# Antibody Fv design against an anti-sigma factor antagonist from Micromonosporaceae

Target sequence: MAHFEARTSTTPGRIVVTLTGECDLAAQPELTGVLSAAVRAAPVVVVDVGGLRFLDSTGLHGLVTAHQEARASGRHLYAVNAAGPVATVLDITGIGNLLRPPADDPRLAG

Starting heavy chain (HC) and light chain (LC), each numbered sequentially: VH: QVQLVQSGAEVKKPGASVKVSCETSGYASSIGGISWVRQAPGHGLEWMGWINARFGLINYAQKLQGRVTMTTDTSTSTAYMELRSLRSDDTAVYYCARPDYDGTGFAYWGQGTLVTVSS VL: DIQMTQSPSSVSASVGDRVTITCRASQGISDRLAWFQHKPGKAPKLLIYAGDNLQSGVPSRFSGSGSGTDFTLTISSLQPEDFATYYCQQSYSYPYTFGQGTRLEIK

Here is the predicted structure of the unmutated complex.
Amino acid sequence: MAHFEARTSTTPGRIVVTLTGECDLAAQPELTGVLSAAVRAAPVVVVDVGGLRFLDSTGLHGLVTAHQEARASGRHLYAVNAAGPVATVLDITGIGNLLRPPADDPRLAG
Amino acid sequence: QVQLVQSGAEVKKPGASVKVSCETSGYASSIGGISWVRQAPGHGLEWMGWINARFGLINYAQKLQGRVTMTTDTSTSTAYMELRSLRSDDTAVYYCARPDYDGTGFAYWGQGTLVTVSS
Amino acid sequence: DIQMTQSPSSVSASVGDRVTITCRASQGISDRLAWFQHKPGKAPKLLIYAGDNLQSGVPSRFSGSGSGTDFTLTISSLQPEDFATYYCQQSYSYPYTFGQGTRLEIK
């Protein structure tokens, strides 16, 4: 049973990274590698966190770092589908707001 | 129990700076950010900014950009808000606030710090 | 910036009355809306978070509803201690703007 998995899929103009399991210190090498590669490969990266059961400070730093890398190169990284304890930690840290997709960004449509 | 205790009232001249402190006690502050809000006499509440130094996040209200700096000192569990180039319309009660661990609302507030800017 | 518009600006009501205050966002904010009560000389007090969740320790006569752009705070049976100014605040995107406030006076 996998503790953490990051899967990528590519659509025109964006990469979706789907995270499942528990995103903690053990997940850091895979999370960091996948997100950095995605940010370098597409103008928009959408991180689907709906499959995460757990997200700690290490995972939160990984998301912030990838967002900063994207912004430094004129690219975008967003998080979607947060629920339960993951949504709570994203809200109280302010990171959920940092990563919220714009409602009318055409690159996030469908 | 979470408590936010702010520094005492200050009187300043125009052009000066003020630095208000907000010390947190309790355990709910380990990952949560801190917001600063002010209220000038006769006016509503105004959000000034938010800081979460643990994650390197700082966001200021656009009208205050360039004049405000928010910092934290984790060793003392204290947040600071510095407002520079003070004007008479900066006279206000300044509050710090932070979210409850269980929700998105700002559940915990400091007692407020009156800053008076007068010549 | 997301502008938050409250209505009415002030209201006078009697003890026992039902009072409704509305808040409209200039764009969709999902359920990222909080209501605060503010009395002179005191810090603001959180009443409702995430649109309709009652904060711990807040009397059940307070309730919130709405999502998207239109939100409502209701006090079902006004009490003398409810004299205050009420603010909504969005936390959907920075800056976290407040409504202009609604002043509630008890007759």

All structures and outcomes here are computed predictions, and none has been measured in the laboratory.

## CDR-L3, CDR-H2 and CDR-L1

Q: Trial 1 makes HC R54P + LC Y94L + LC Y96F in the starting design. How does it compare?

A: It scores far below the start, which remains the reference (the best design so far). Both LC tyrosines lie against target N97, and LC Y96 also hydrogen-bonds to it, which phenylalanine's side chain cannot do. HC R54 only grazes target S57 and H61, though proline could distort its loop. The variant has no reliable placement, so the cause is uncertain.

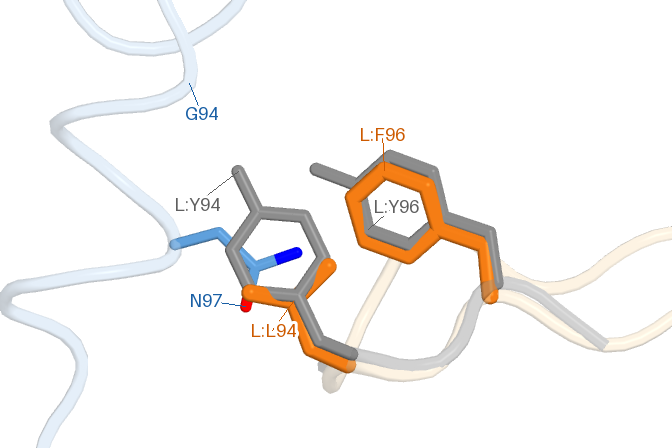
LC Y94L + LC Y96F overlaid on the reference pose near target G94 and N97, with old side chains gray, new ones orange and target residues blue. In every panel, a dashed line is a polar contact in that particular model; the text follows the consensus of the predictions, so the two can differ.

Q: What does HC N52Y + LC S91T do in trial 2?

A: Predicted binding is far worse. In the reference, HC N52 hydrogen-bonds to the backbone of target T93, and LC S91 makes a backbone hydrogen bond to target N97. Tyrosine may be too bulky to replace the compact asparagine, but the model cannot settle on a complex to show this.

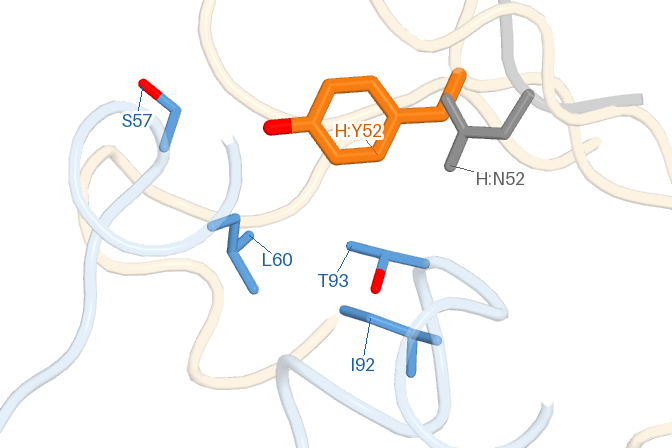
HC N52Y beside target S57, L60, I92 and T93.

Q: How does trial 3, HC G103S + LC R32S, fare?

A: It scores about level with the reference, which stays. LC R32's salt bridge to target D91 disappears, and the serine merely brushes target R100. HC 103 grazes target I92 before and after. The salt bridge therefore seems dispensable here.

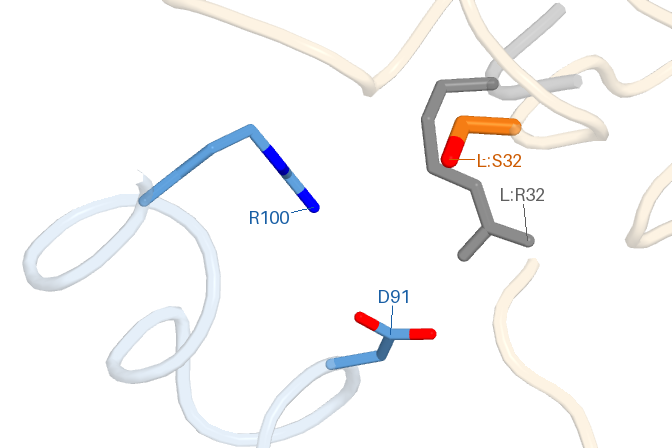
LC R32S with target D91 and R100.

## CDR-H2 and the CDR3 loops

Q: Trial 4 introduces HC F55L + HC L57I. What follows?

A: The variant is far less likely to bind, by the model, and its position is unresolved. HC F55 normally covers target S57, L60, H61, T93 and I95, while HC L57 rests on target I95 and L98. Both replacements are hydrophobic, so this largely helical patch probably selects for shape too.

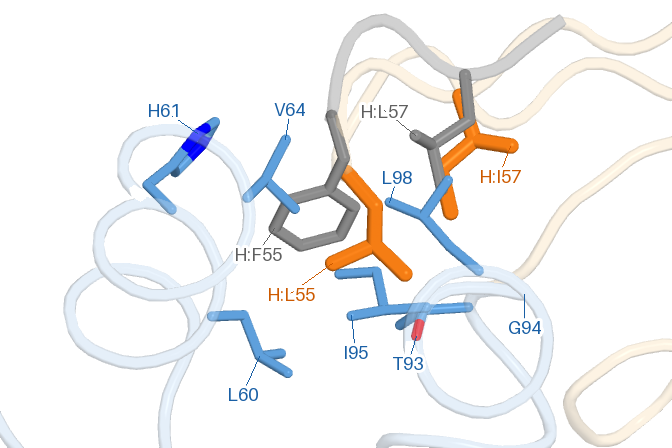
HC F55L + HC L57I on the reference pose, near target L60, H61, I95 and L98.

Q: What about HC W50H + HC N52D + HC T104R in trial 5?

A: It badly underperforms in silico, yielding no dependable complex. HC W50 lies over target G94, whose lack of a side chain lets a broad ring approach, and histidine offers less surface. Aspartate adds a charge where HC N52 meets the target T93 backbone. HC T104's contact with target D91 is also altered, so the effects cannot be separated.

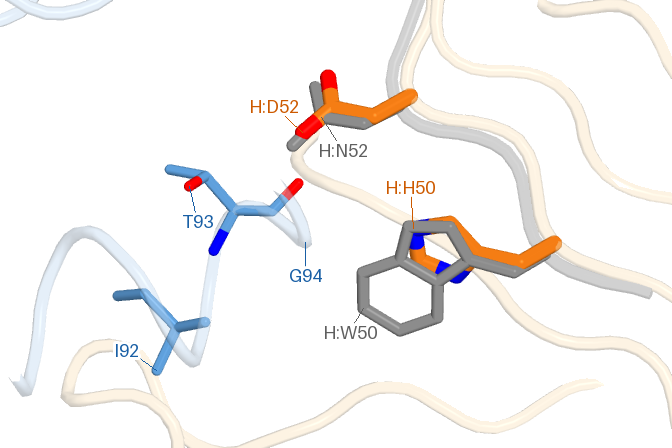
HC W50H + HC N52D on the reference pose, near target I92, T93 and G94.

Q: Trial 6 pairs HC P99L + LC Y94N. How does it do?

A: It scores below the reference, with no trustworthy pose. HC P99 sits against target I92, and LC Y94 against target N97. Leucine may loosen the base of CDR-H3, or asparagine may cover too little surface.

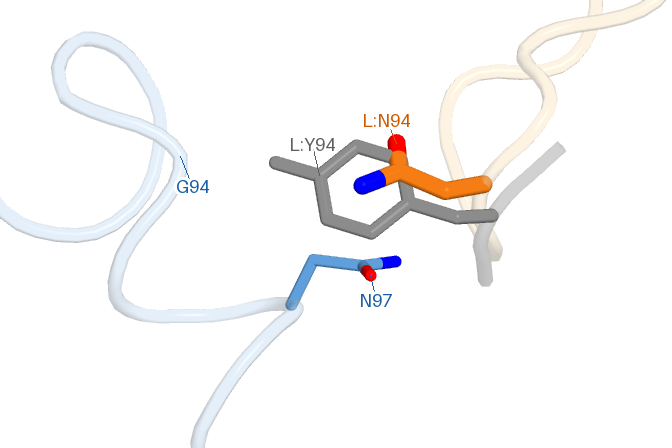
LC Y94N beside target G94 and N97.

Q: What comes of trial 7, HC W50L + HC R54L + LC Y94R?

A: It is predicted to bind far worse, and its docking is uncertain. The rings over target G94 and N97 both go, along with HC R54's faint contacts. Losing the flat aromatic surfaces is a plausible explanation.

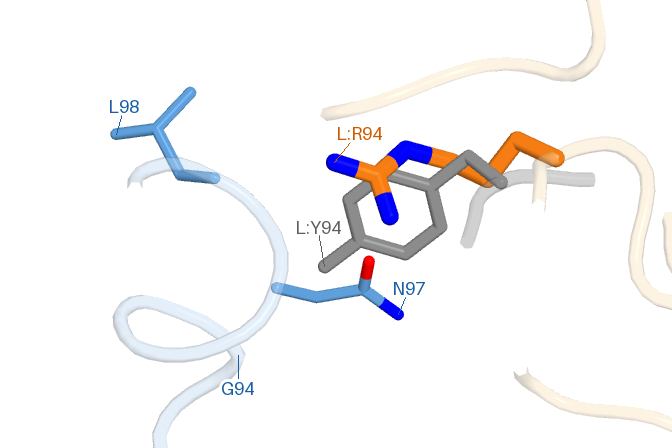
LC Y94R on the reference pose, near target G94, N97 and L98.

## CDR-H1, CDR-L3 and neighbouring loops

Q: Trial 8 makes HC G33S + LC Y92S + LC S93L. What is the result?

A: It falls far below the reference in silico, without a clear binding mode. HC G33 pairs backbone to backbone with target I92, an approach that a side chain might obstruct. LC Y92 makes backbone hydrogen bonds to target N97 and R100 and leans on R100, which serine could hardly cover. LC S93 only skims target N97.

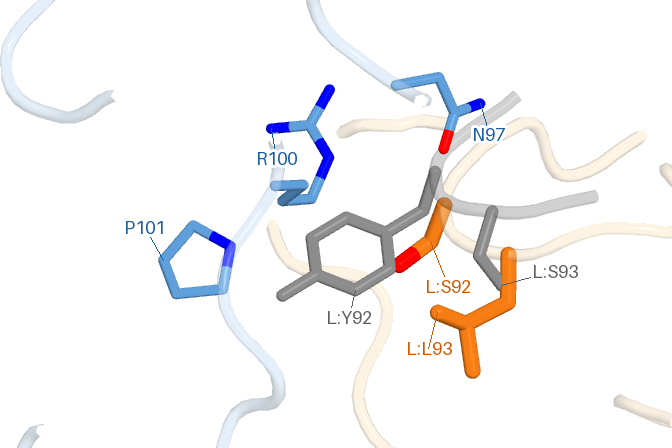
LC Y92S + LC S93L on the reference pose, near target N97, R100 and P101.

Q: How does HC F55T + LC Y96T perform in trial 9?

A: By the model, binding is far less likely, and no firm arrangement emerges. Threonine is probably too short either to span the patch around target L60 and I95 or to reach target N97 as LC Y96 does.

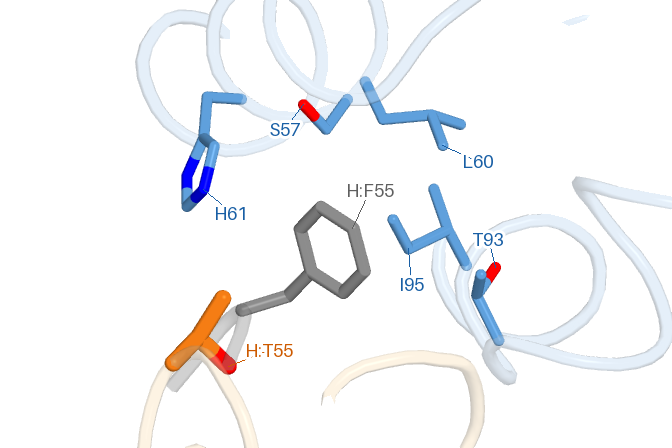
HC F55T on the reference pose, near target S57, L60, H61, T93 and I95.

Q: What happens with HC I31P + LC Y96F in trial 10?

A: The pair scores far below the reference and cannot be placed reliably. HC I31 nestles against target V89, I92 and T93, and proline could shrink that contact or bend CDR-H1. LC Y96F again removes the hydroxyl near target N97, but is never tested alone.

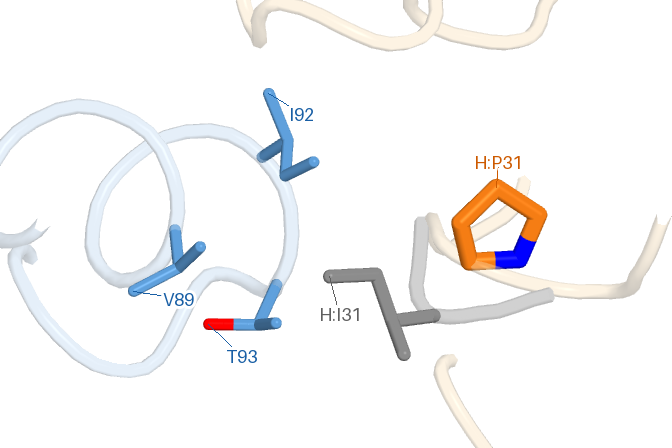
HC I31P on the reference pose, near target V89, I92 and T93.

Q: Where does trial 11, HC F55I + HC L57M + LC S91G, land?

A: Its predicted binding is far worse, with the pose left in doubt. As in trial 4, both CDR-H2 residues on target I95 change, suggesting that hydrophobicity alone is insufficient. Glycine could also loosen the LC backbone that bonds to target N97.

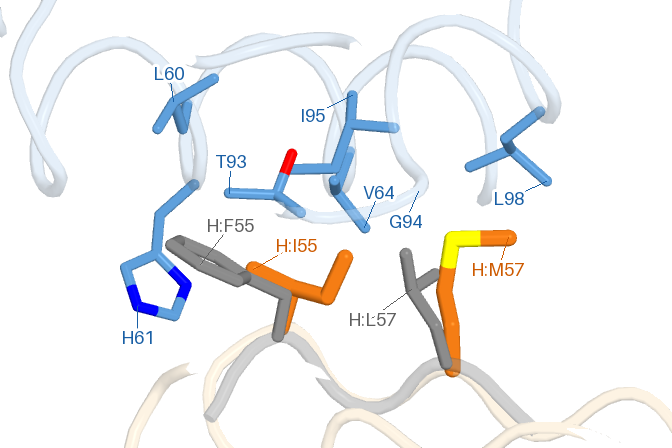
HC F55I + HC L57M on the reference pose, near target L60, H61, I95 and L98.

Q: Trial 12 tests HC I31L + HC T104Y. How does it compare?

A: It is about as likely to bind, by the model, and the reference is unchanged. HC L31 keeps target I92 and T93 but loses V89. HC Y104 rests on target D91 as threonine did. Both positions seem to allow some variation.

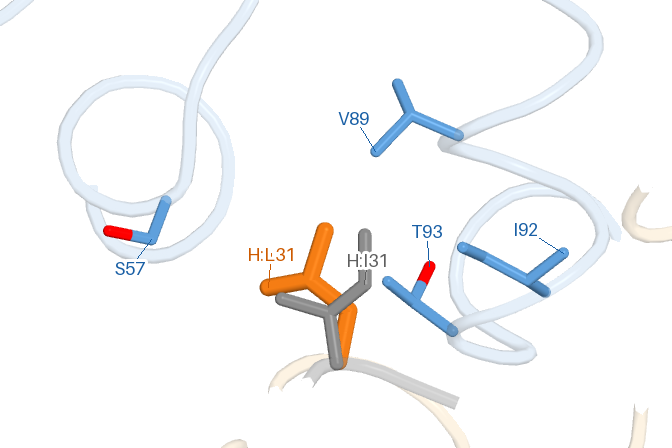
HC I31L with target S57, V89, I92 and T93.

## CDR-H3 and the surrounding loops

Q: What does HC D102T + LC Y96W do in trial 13?

A: It outperforms the reference in silico and replaces it. LC W96 still lies against target N97, though without tyrosine's hydrogen bond, and HC 102 only grazes target T88 either way. The larger ring or the removed charge may help, but the contacts do not explain the gain.

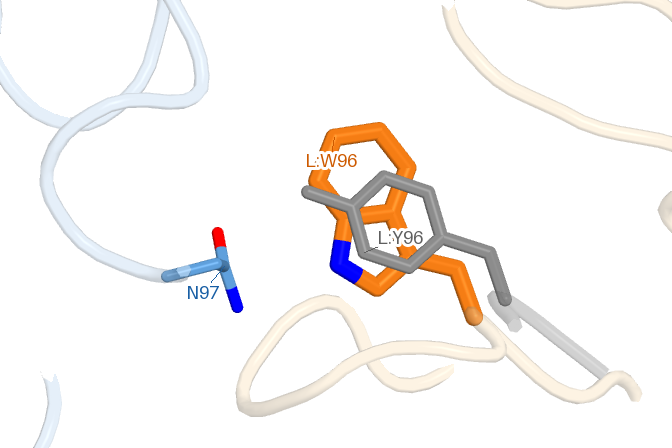
LC Y96W beside target N97.

Q: Trial 14 adds HC F55W + LC Y94V. What follows?

A: It scores far below the new reference. HC W55 keeps target L60 and I95 and gains H61, but loses S57 and T93. LC V94 still touches target N97 but lacks tyrosine's hydrogen bond to the target G94 backbone. Elsewhere, HC I31 leaves target V89 and I92, and LC S91 trades its bond to target N97 for one to D91, suggesting that the binder has shifted.

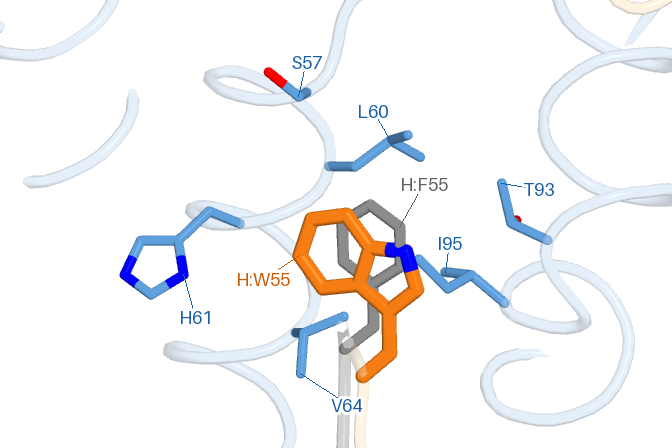
HC F55W among target S57, L60, H61, V64, T93 and I95.

Q: How does HC Y101N + HC G103S + LC R32K fare in trial 15?

A: It is predicted to bind better and becomes the reference. LC K32 keeps the salt bridge to target D91 and adds packing there, although it approaches the like-charged target R100. HC N101 and S103 make only faint contacts, and HC G33's backbone bond to target I92 is lost. These mixed changes leave the source of the gain unclear.

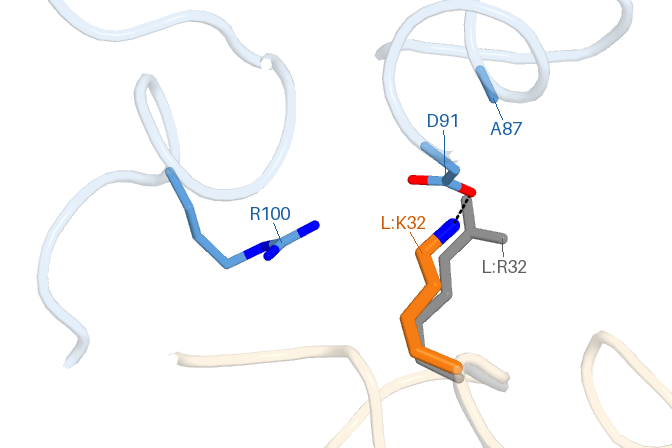
LC R32K with target A87, D91 and R100.

Q: What is the outcome of trial 16, HC F55W + LC K32N?

A: It heavily underperforms in silico, with no credible pose. Asparagine cannot form a salt bridge with target D91, but trial 3 tolerated that loss. Suspicion falls more on HC W55, shared with trial 14, which may fit poorly around target L60 and I95.

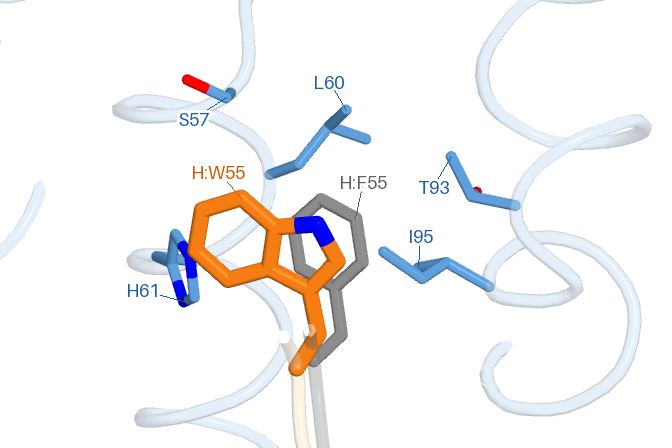
HC F55W on the reference pose, near target S57, L60, H61, T93 and I95.

Q: Trial 17 makes HC T104G + LC S91Y. How does it do?

A: It scores above the reference and is carried forward. HC G104 gives up threonine's packing on target T88 and D91. LC Y91 loses the backbone bond to target N97 and only skims target D91, N97 and R100. However, HC G33 regains its bond to target I92, and HC T102 gains a backbone hydrogen bond to target T88. The pair may let the heavy-chain loops settle more favorably.

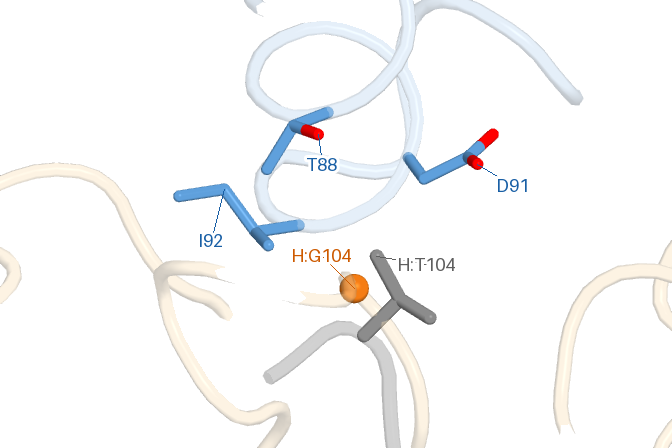
HC T104G beside target T88, D91 and I92.

## What the target wants

The best design combines the mutations of trials 13, 15 and 17, and is predicted to bind far better than the start: VH: QVQLVQSGAEVKKPGASVKVSCETSGYASSIGGISWVRQAPGHGLEWMGWINARFGLINYAQKLQGRVTMTTDTSTSTAYMELRSLRSDDTAVYYCARPDNTSGGFAYWGQGTLVTVSS VL: DIQMTQSPSSVSASVGDRVTITCRASQGISDKLAWFQHKPGKAPKLLIYAGDNLQSGVPSRFSGSGSGTDFTLTISSLQPEDFATYYCQQYYSYPWTFGQGTRLEIK

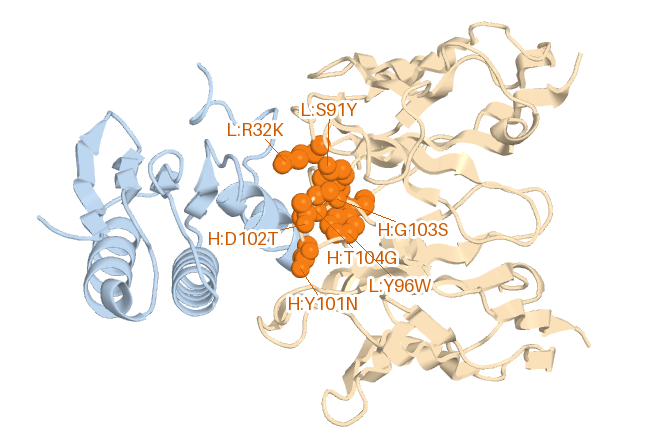
The whole final complex, with the target pale blue, the binder pale orange and side chains that differ from the start as orange spheres.

The predictions favor hydrophobic cover for the target's helical surface: HC F55 on target L60, H61 and I95, HC L57 on I95 and L98, HC W50 over G94, and HC P99 and I31 (or leucine at 31) on I92. Compact HC G33 and N52 supply hydrogen bonds to the target backbone at I92 and T93.

On the light chain, they favor aromatic residues that can also hydrogen-bond. LC Y92 meets target R100 and P101, LC Y94 meets G94 and N97, and LC W96 hydrogen-bonds to N97 in the final model. LC K32 pairs with target D91, though that charge appears optional.

The lightly contacting HC 101–104 stretch looks the most open to change. The predictions argue against replacing HC F55, whether with smaller residues or tryptophan, against stripping the rings from HC 50 or LC 92, 94 and 96, and against bulk or charge at HC 52. Because every trial combines mutations, these preferences remain inferences.